# A helical minibinder against a Deinococcus HD-GYP protein

The site on the HD-GYP domain-containing protein from Deinococcus sp. 14RED07 posed a familiar chemical problem. Its helices presented a stretch of nonpolar side chains interspersed with acidic and polar ones, and a binder had to cover the first kind without stranding the second away from water. Structures and outcomes alike were computed, not measured in an assay.

Target sequence: SGGQSPVVVLAAEIALTHHERWDGQGYPQGLMGQEIPISGRIAAVADVLDALTSERPYKRAWMLPDALTEIHAQAGKQFDPQVVETLDHYLSRSCFEAGPRTISTDREKLG

Starting binder, 78 residues in three helices: MSEELREIAEELRVFLEFMRLVREGREDEVDEFVERVARRGRSRRVRRAVRLLRRNAELIIGLIESLLEPPRRRERRR

Backbone model:
Amino acid sequence: SGGQSPVVVLAAEIALTHHERWDGQGYPQGLMGQEIPISGRIAAVADVLDALTSERPYKRAWMLPDALTEIHAQAGKQFDPQVVETLDHYLSRSCFEAGPRTISTDREKLG
Amino acid sequence: MSEELREIAEELRVFLEFMRLVREGREDEVDEFVERVARRGRSRRVRRAVRLLRRNAELIIGLIESLLEPPRRRERRR
Repeated sequence: SGGQSPVVVLAAEIALTHHERWDGQGYPQGLMGQEIPISGRIAAVADVLDALTSERPYKRAWMLPDALTEIHAQAGKQFDPQVVETLDHYLSRSCFEAGPRTISTDREKLG
Repeated sequence: MSEELREIAEELRVFLEFMRLVREGREDEVDEFVERVARRGRSRRVRRAVRLLRRNAELIIGLIESLLEPPRRRERRR
């Protein structure tokens, strides 16, 4: 309706669409490709990366390179390939400060 | 950037402004807005989406900024 700020529209859009899959096999609407709002496509990658690299009761946190391998395997399937490519670019330029510190592990100091 | 990304650049810029608020810890402005728009189930989903965005604000901001960059050749200095 009128009067909604773009902020609320975006948050609702992400809540509705971040489980859609680029290949159209997601939910709730089965949106495919560019039918998925860009905000939902970005949030999908971020959500899965966060889920893979976070400790959970049934799943140990993955090392960032392993999580990225999985995300790349899903490019063109679960994820918009352009967003995955952009993720690589972003991480190669600035990952030393932003991401790896919360995901860094005691295992091998990849890096 | 693709033709689609050019068409939605305004949405990306609005998304970026929103992510700045989330990153700066201005979630109270978002929470007030969610409550005003609250349909019961929708409000919970929106709050969960905001938490996802908050946890990943740096990454999401970086992705948006990178998507908004004009295409450039790799031959730039540095």

At each step, a script made one or more swaps in the binder that was best so far, the incumbent.

## The hydrophobic core and its margin

The first call, for E4Q+F15K, was that predicted binding fell steeply. The model could no longer place the binder with confidence. Binder F15 had nestled among target L10, I14, S39 and I42, while binder E4 had touched target Q34 and paired with target R41. Putting a charged lysine in that greasy hollow was the likelier culprit, although a salt bridge was removed at the same time.

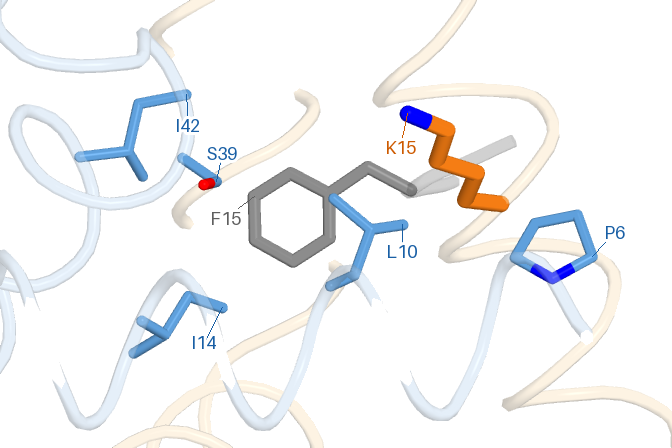
F15K laid onto the earlier pose near target L10, I14, S39 and I42, with the old side chain gray, the new one orange and target residues blue. Here and below, any dashes link polar atoms that lie close in one sampled model; the text follows the consensus of the predictions, so the two can differ.

Introducing R42M left predicted binding about where it was. The arginine had grazed target A12, whereas the methionine rested against target L16, and binder F18 picked up target L10. The extra nonpolar contact bought nothing evident, so the incumbent stayed.

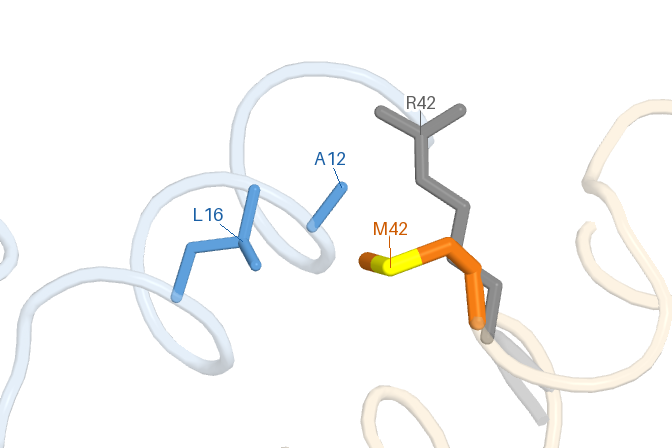
R42M beside target A12 and L16.

Relative to the incumbent, R45N+A49E+L63D was predicted to bind far worse, and no reliable docking emerged. Binder R45 had only brushed target A15 and L16, but binder A49 had sat against target A15, and binder L63 against target I42, T86 and L87. Carboxylates are costly to strip of water, so either new acid could have spoiled its nonpolar contact.

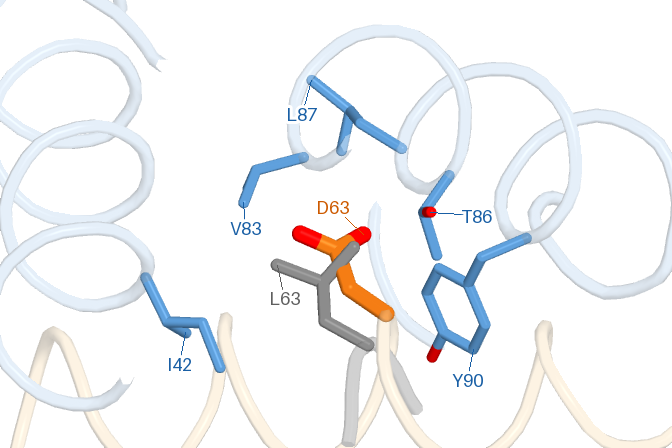
L63D laid onto the earlier pose, with target I42, T86, L87 and Y90.

## The acidic rim and neighbouring contacts

For R55N+G62V, the computed call was a large drop in binding. Binder R55 had made a salt bridge to target D50 and a hydrogen bond to target S54; the short, neutral asparagine kept neither. The valine pressed against target Y90, which the glycine had hardly reached. The binder also shifted, losing its contacts with target Q34, R41 and Q82. Lost charge pairing and added bulk were both plausible causes.

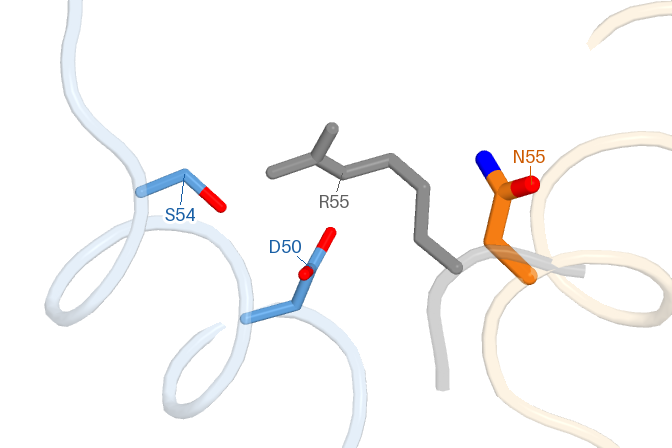
R55N with target D50 and S54.

Introducing V37I+E69Q kept modelled binding roughly intact, and neither swap was retained. Isoleucine met target V8 just as valine had, suggesting room for an extra carbon but no reward for it. Binder position 69 had no consistent partner with either side chain.

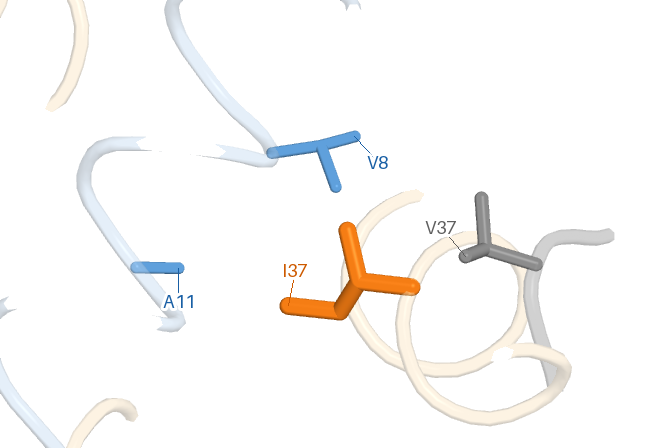
V37I with target V8 and A11, the old binder laid onto the new pose.

Against the incumbent, L5V+E11R+P70K was predicted to bind better, and all three swaps were carried forward. Binder E11 had sat close to target E13, acid beside acid. Arginine removed that repulsion, though in this model it merely skimmed target I38. The valine gave up the leucine's contact with target Q82, binder E4 let go of target Q34 and R41, and position 70 made no lasting contact before or after. Charge relief was the most natural explanation, but it was not isolated.

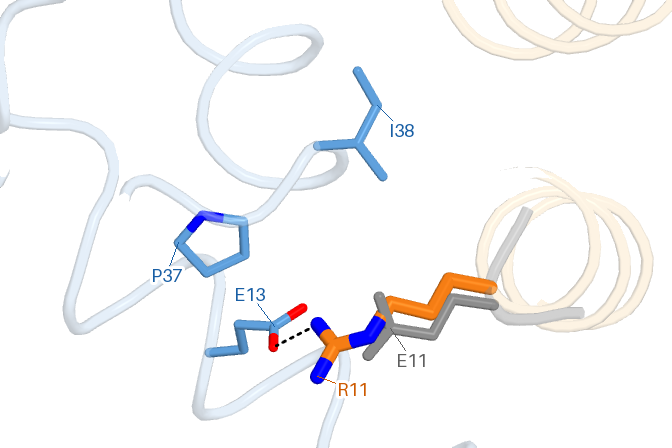
E11R with target E13, P37 and I38.

The call for R40F+L59V was flat predicted binding, so both were dropped. Binder position 40, in a loop, stayed clear of the target. Shortening binder L59 lost target A46 but preserved target Y90 and F96, and binder E58 gained a backbone hydrogen bond with target Y90. That patch appeared to tolerate a smaller hydrophobe.

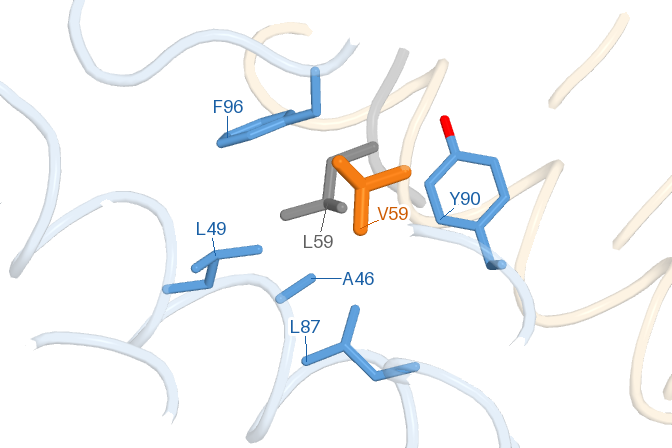
L59V with target A46, Y90 and F96.

Introducing L52M raised predicted binding, and this design became the incumbent. Both side chains lay against target H18 and D47. Elsewhere, binder F18 gained target A11, while binder I8 lost target I38 and binder E69 lost a salt bridge to target R93. The gain belonged to this lone swap, though the contacts did not explain it. Perhaps the flexible, polarizable methionine fitted its polar neighbours better than a branched leucine.

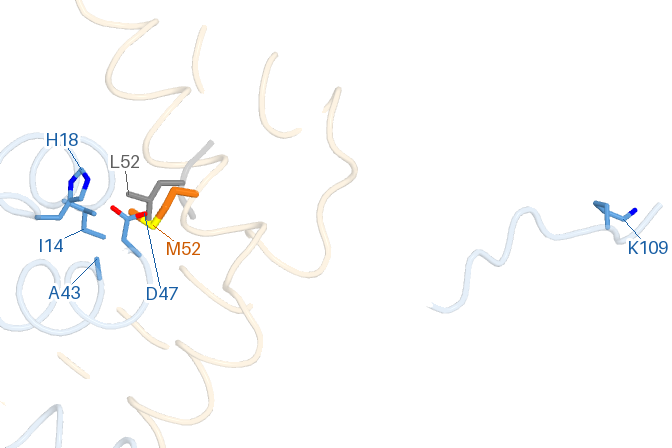
L52M with target I14, H18, A43 and D47.

## Side chains along the first and third helices

Compared with the new incumbent, L12F+R55K+L63R was expected to bind far worse, and the model found no dependable placement. Binder L12 had leaned on target I38, where a ring might have been too bulky. Lysine kept the charge that binder R55 had offered target D50, but not its hydrogen-bonding geometry. Most suspect was the arginine aimed at target I42, T86 and L87: both charges had now accompanied a collapse at binder position 63, though never as lone swaps.

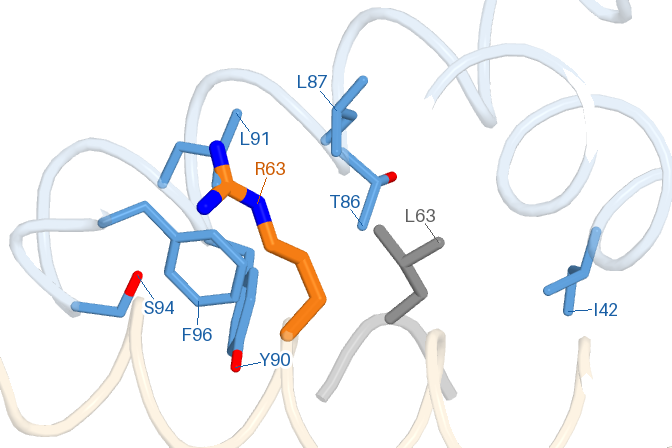
L63R laid onto the earlier pose, with target I42, T86, L87 and Y90.

The call for R11K+E58I was that predicted binding went sharply down. In the incumbent, binder R11 had by now formed a salt bridge with target E13; lysine only grazed target L10 and E13. Position 58 stayed in glancing contact with target Y90. The binder slid, its A49 and L53 gaining target A11 while its L12 lost target I38 and its F15 lost target I14 and S39. Positive charge alone may not have sufficed at position 11, but the isoleucine could equally have been responsible.

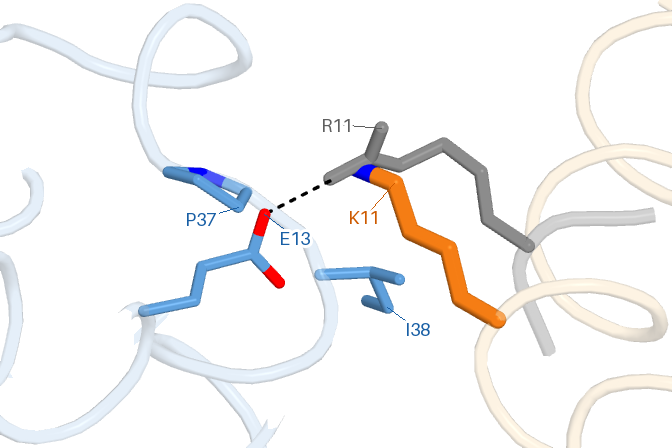
R11K with target E13, P37 and I38.

Introducing F18Y+L53N+K70R lowered predicted binding drastically and left the binding mode uncertain. Binder F18 had covered target V7, L10 and A11, and binder L53 had met target I14, whereas binder K70 had only brushed target E85 and T86. The hydroxyl and the amide each brought a polar group to a nonpolar surface, probably with nothing to replace its hydrogen bonds to water.

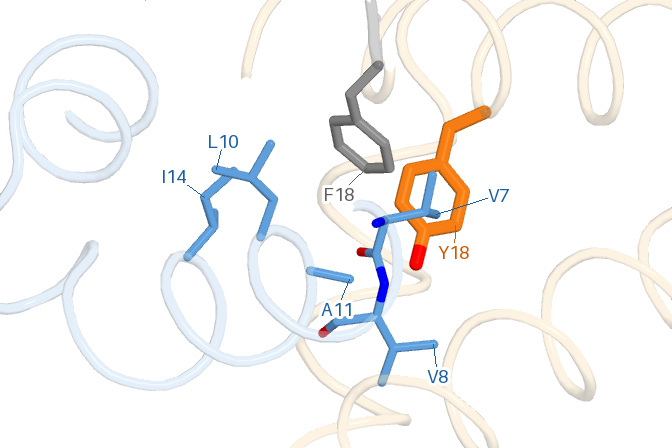
F18Y laid onto the earlier pose, with target V7, L10, A11 and I14.

Relative to the incumbent, L12I+R55Q was predicted to bind much worse. Isoleucine failed to hold the leucine's contact with target I38, and binder F33 came away from target V7. Glutamine scarcely reached target D50, giving up the salt bridge and the hydrogen bond to target S54. Every replacement of binder R55 had coincided with a large loss, which suggested a need for its guanidinium group, although each came with other swaps.

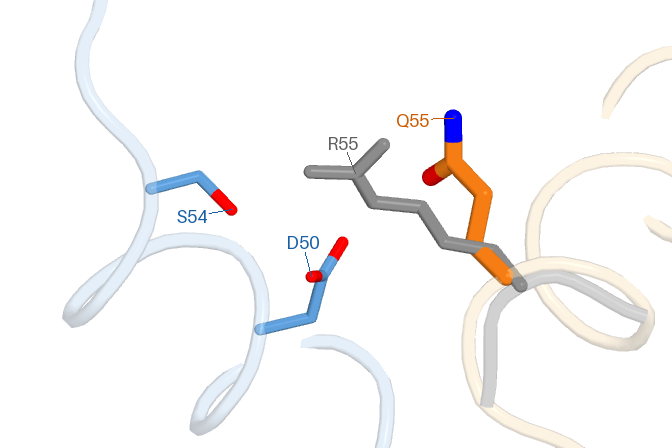
R55Q with target D50 and S54.

## The periphery and loops

For R54H, the computed call was a steep fall in binding. Neither side chain engaged the target consistently, yet the whole binder moved. Its L12 left target I38 and its F15 traded target I14 and S39 for V7, while new contacts appeared with target S39 and the backbone of target G3. Local contacts could not account for this; the arginine may have supported the binder's own helix or its overall charge.

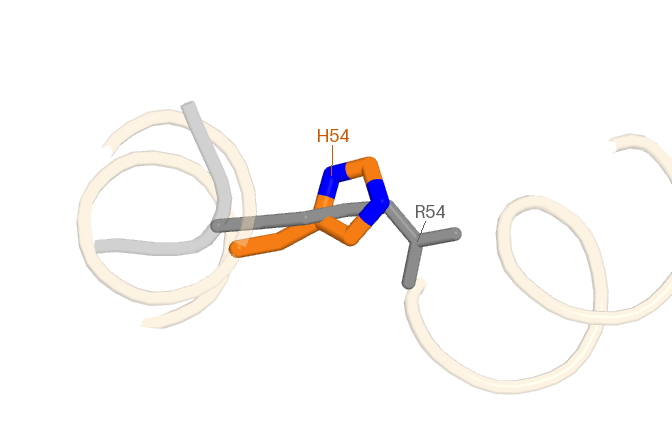
R54H, with no target residue near enough to draw.

Introducing V37T+L67M left expected binding essentially unchanged, and the incumbent stood. Threonine loosened the contact with target V8, and methionine kept target I42 and T86 but not Q82. The salt bridge from binder R11 to target E13 also disappeared, which argued against that bridge being indispensable.

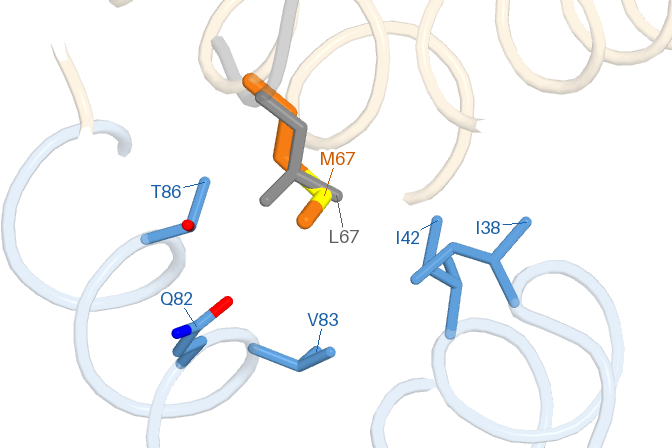
L67M with target I42, Q82 and T86.

Set against the incumbent, G25L+P71H was predicted to bind better, and both swaps were kept. Neither the loop position, 25, nor position 71 in the third helix held a contact with the target before or after. The only new contact joined binder V37 to target A11. Replacing a flexible glycine or a helix-breaking proline might have steadied the binder, but that was conjecture.

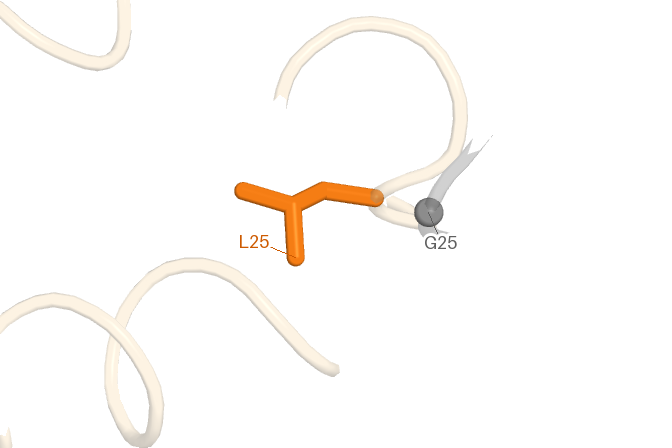
G25L, with no target residue near enough to draw.

The call for S66L was no real change in predicted binding, and it was not kept. The serine had skimmed target T86 and Y90; leucine settled against both and against target H89, and binder L63 gained target Y90. As with R42M, enlarging the interface at its edge earned nothing evident.

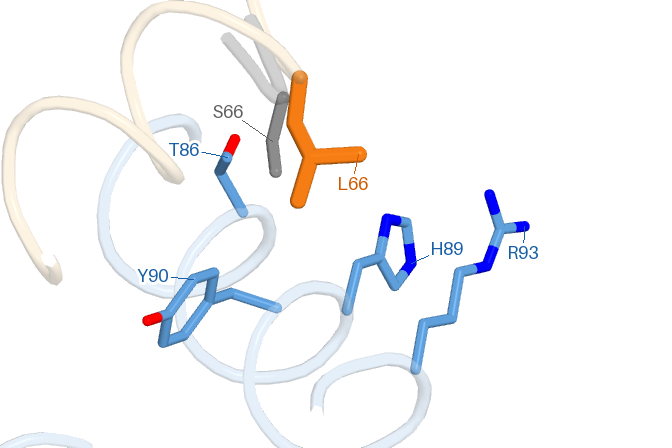
S66L with target T86, H89 and Y90.

Introducing V14A+L21M+R44P left modelled binding about level, so the incumbent remained. Alanine kept the valine's faint contact with target L10 but lost target P6, methionine made firmer contact with target V7 than leucine had, and position 44 stayed away from the target. These effects were either small or cancelled out.

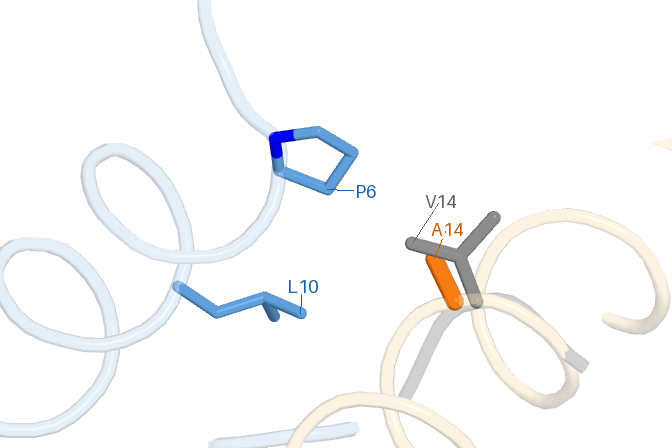
V14A with target P6 and L10.

## What this target wants from a binder

The best design carried L5V+E11R+G25L+L52M+P70K+P71H. It had a confidently modelled interface and was predicted to bind far better than the start.

Final binder: MSEEVREIAERLRVFLEFMRLVRELREDEVDEFVERVARRGRSRRVRRAVRMLRRNAELIIGLIESLLEKHRRRERRR

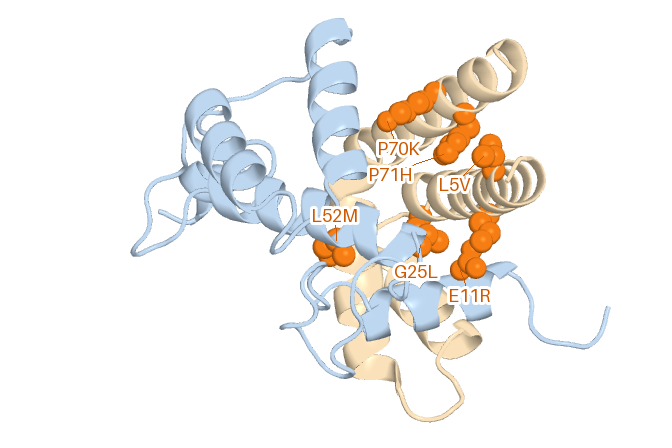
The final complex, with the target pale blue, the binder pale orange and side chains that differ from the start as orange spheres.

The predictions favored an unbroken hydrophobic face. On the binder's first helix, L12 covered target I38, F15 filled the hollow at target L10, I14, S39 and I42, and F18 lay over target V7, L10 and A11. On the third, A49 met target A15, L53 met target I14, I60 met target A46, and L63 sat against target I42, T86 and L87. Binder positions 37, 59 and 67 accepted modest changes of size or shape.

At the polar rim, the predictions favored binder M52 beside target H18 and D47, the only gain traced to a single swap. They also favored arginine at binder position 55, facing target D50, and at position 11, near target E13, though neither was tested alone.

The changes to avoid were charged or polar groups in the hydrophobic face and substitutes for those arginines, even lysine. Extra contacts at the edge brought little, and residues away from the target were not automatically free to change: R54H alone caused a large predicted loss.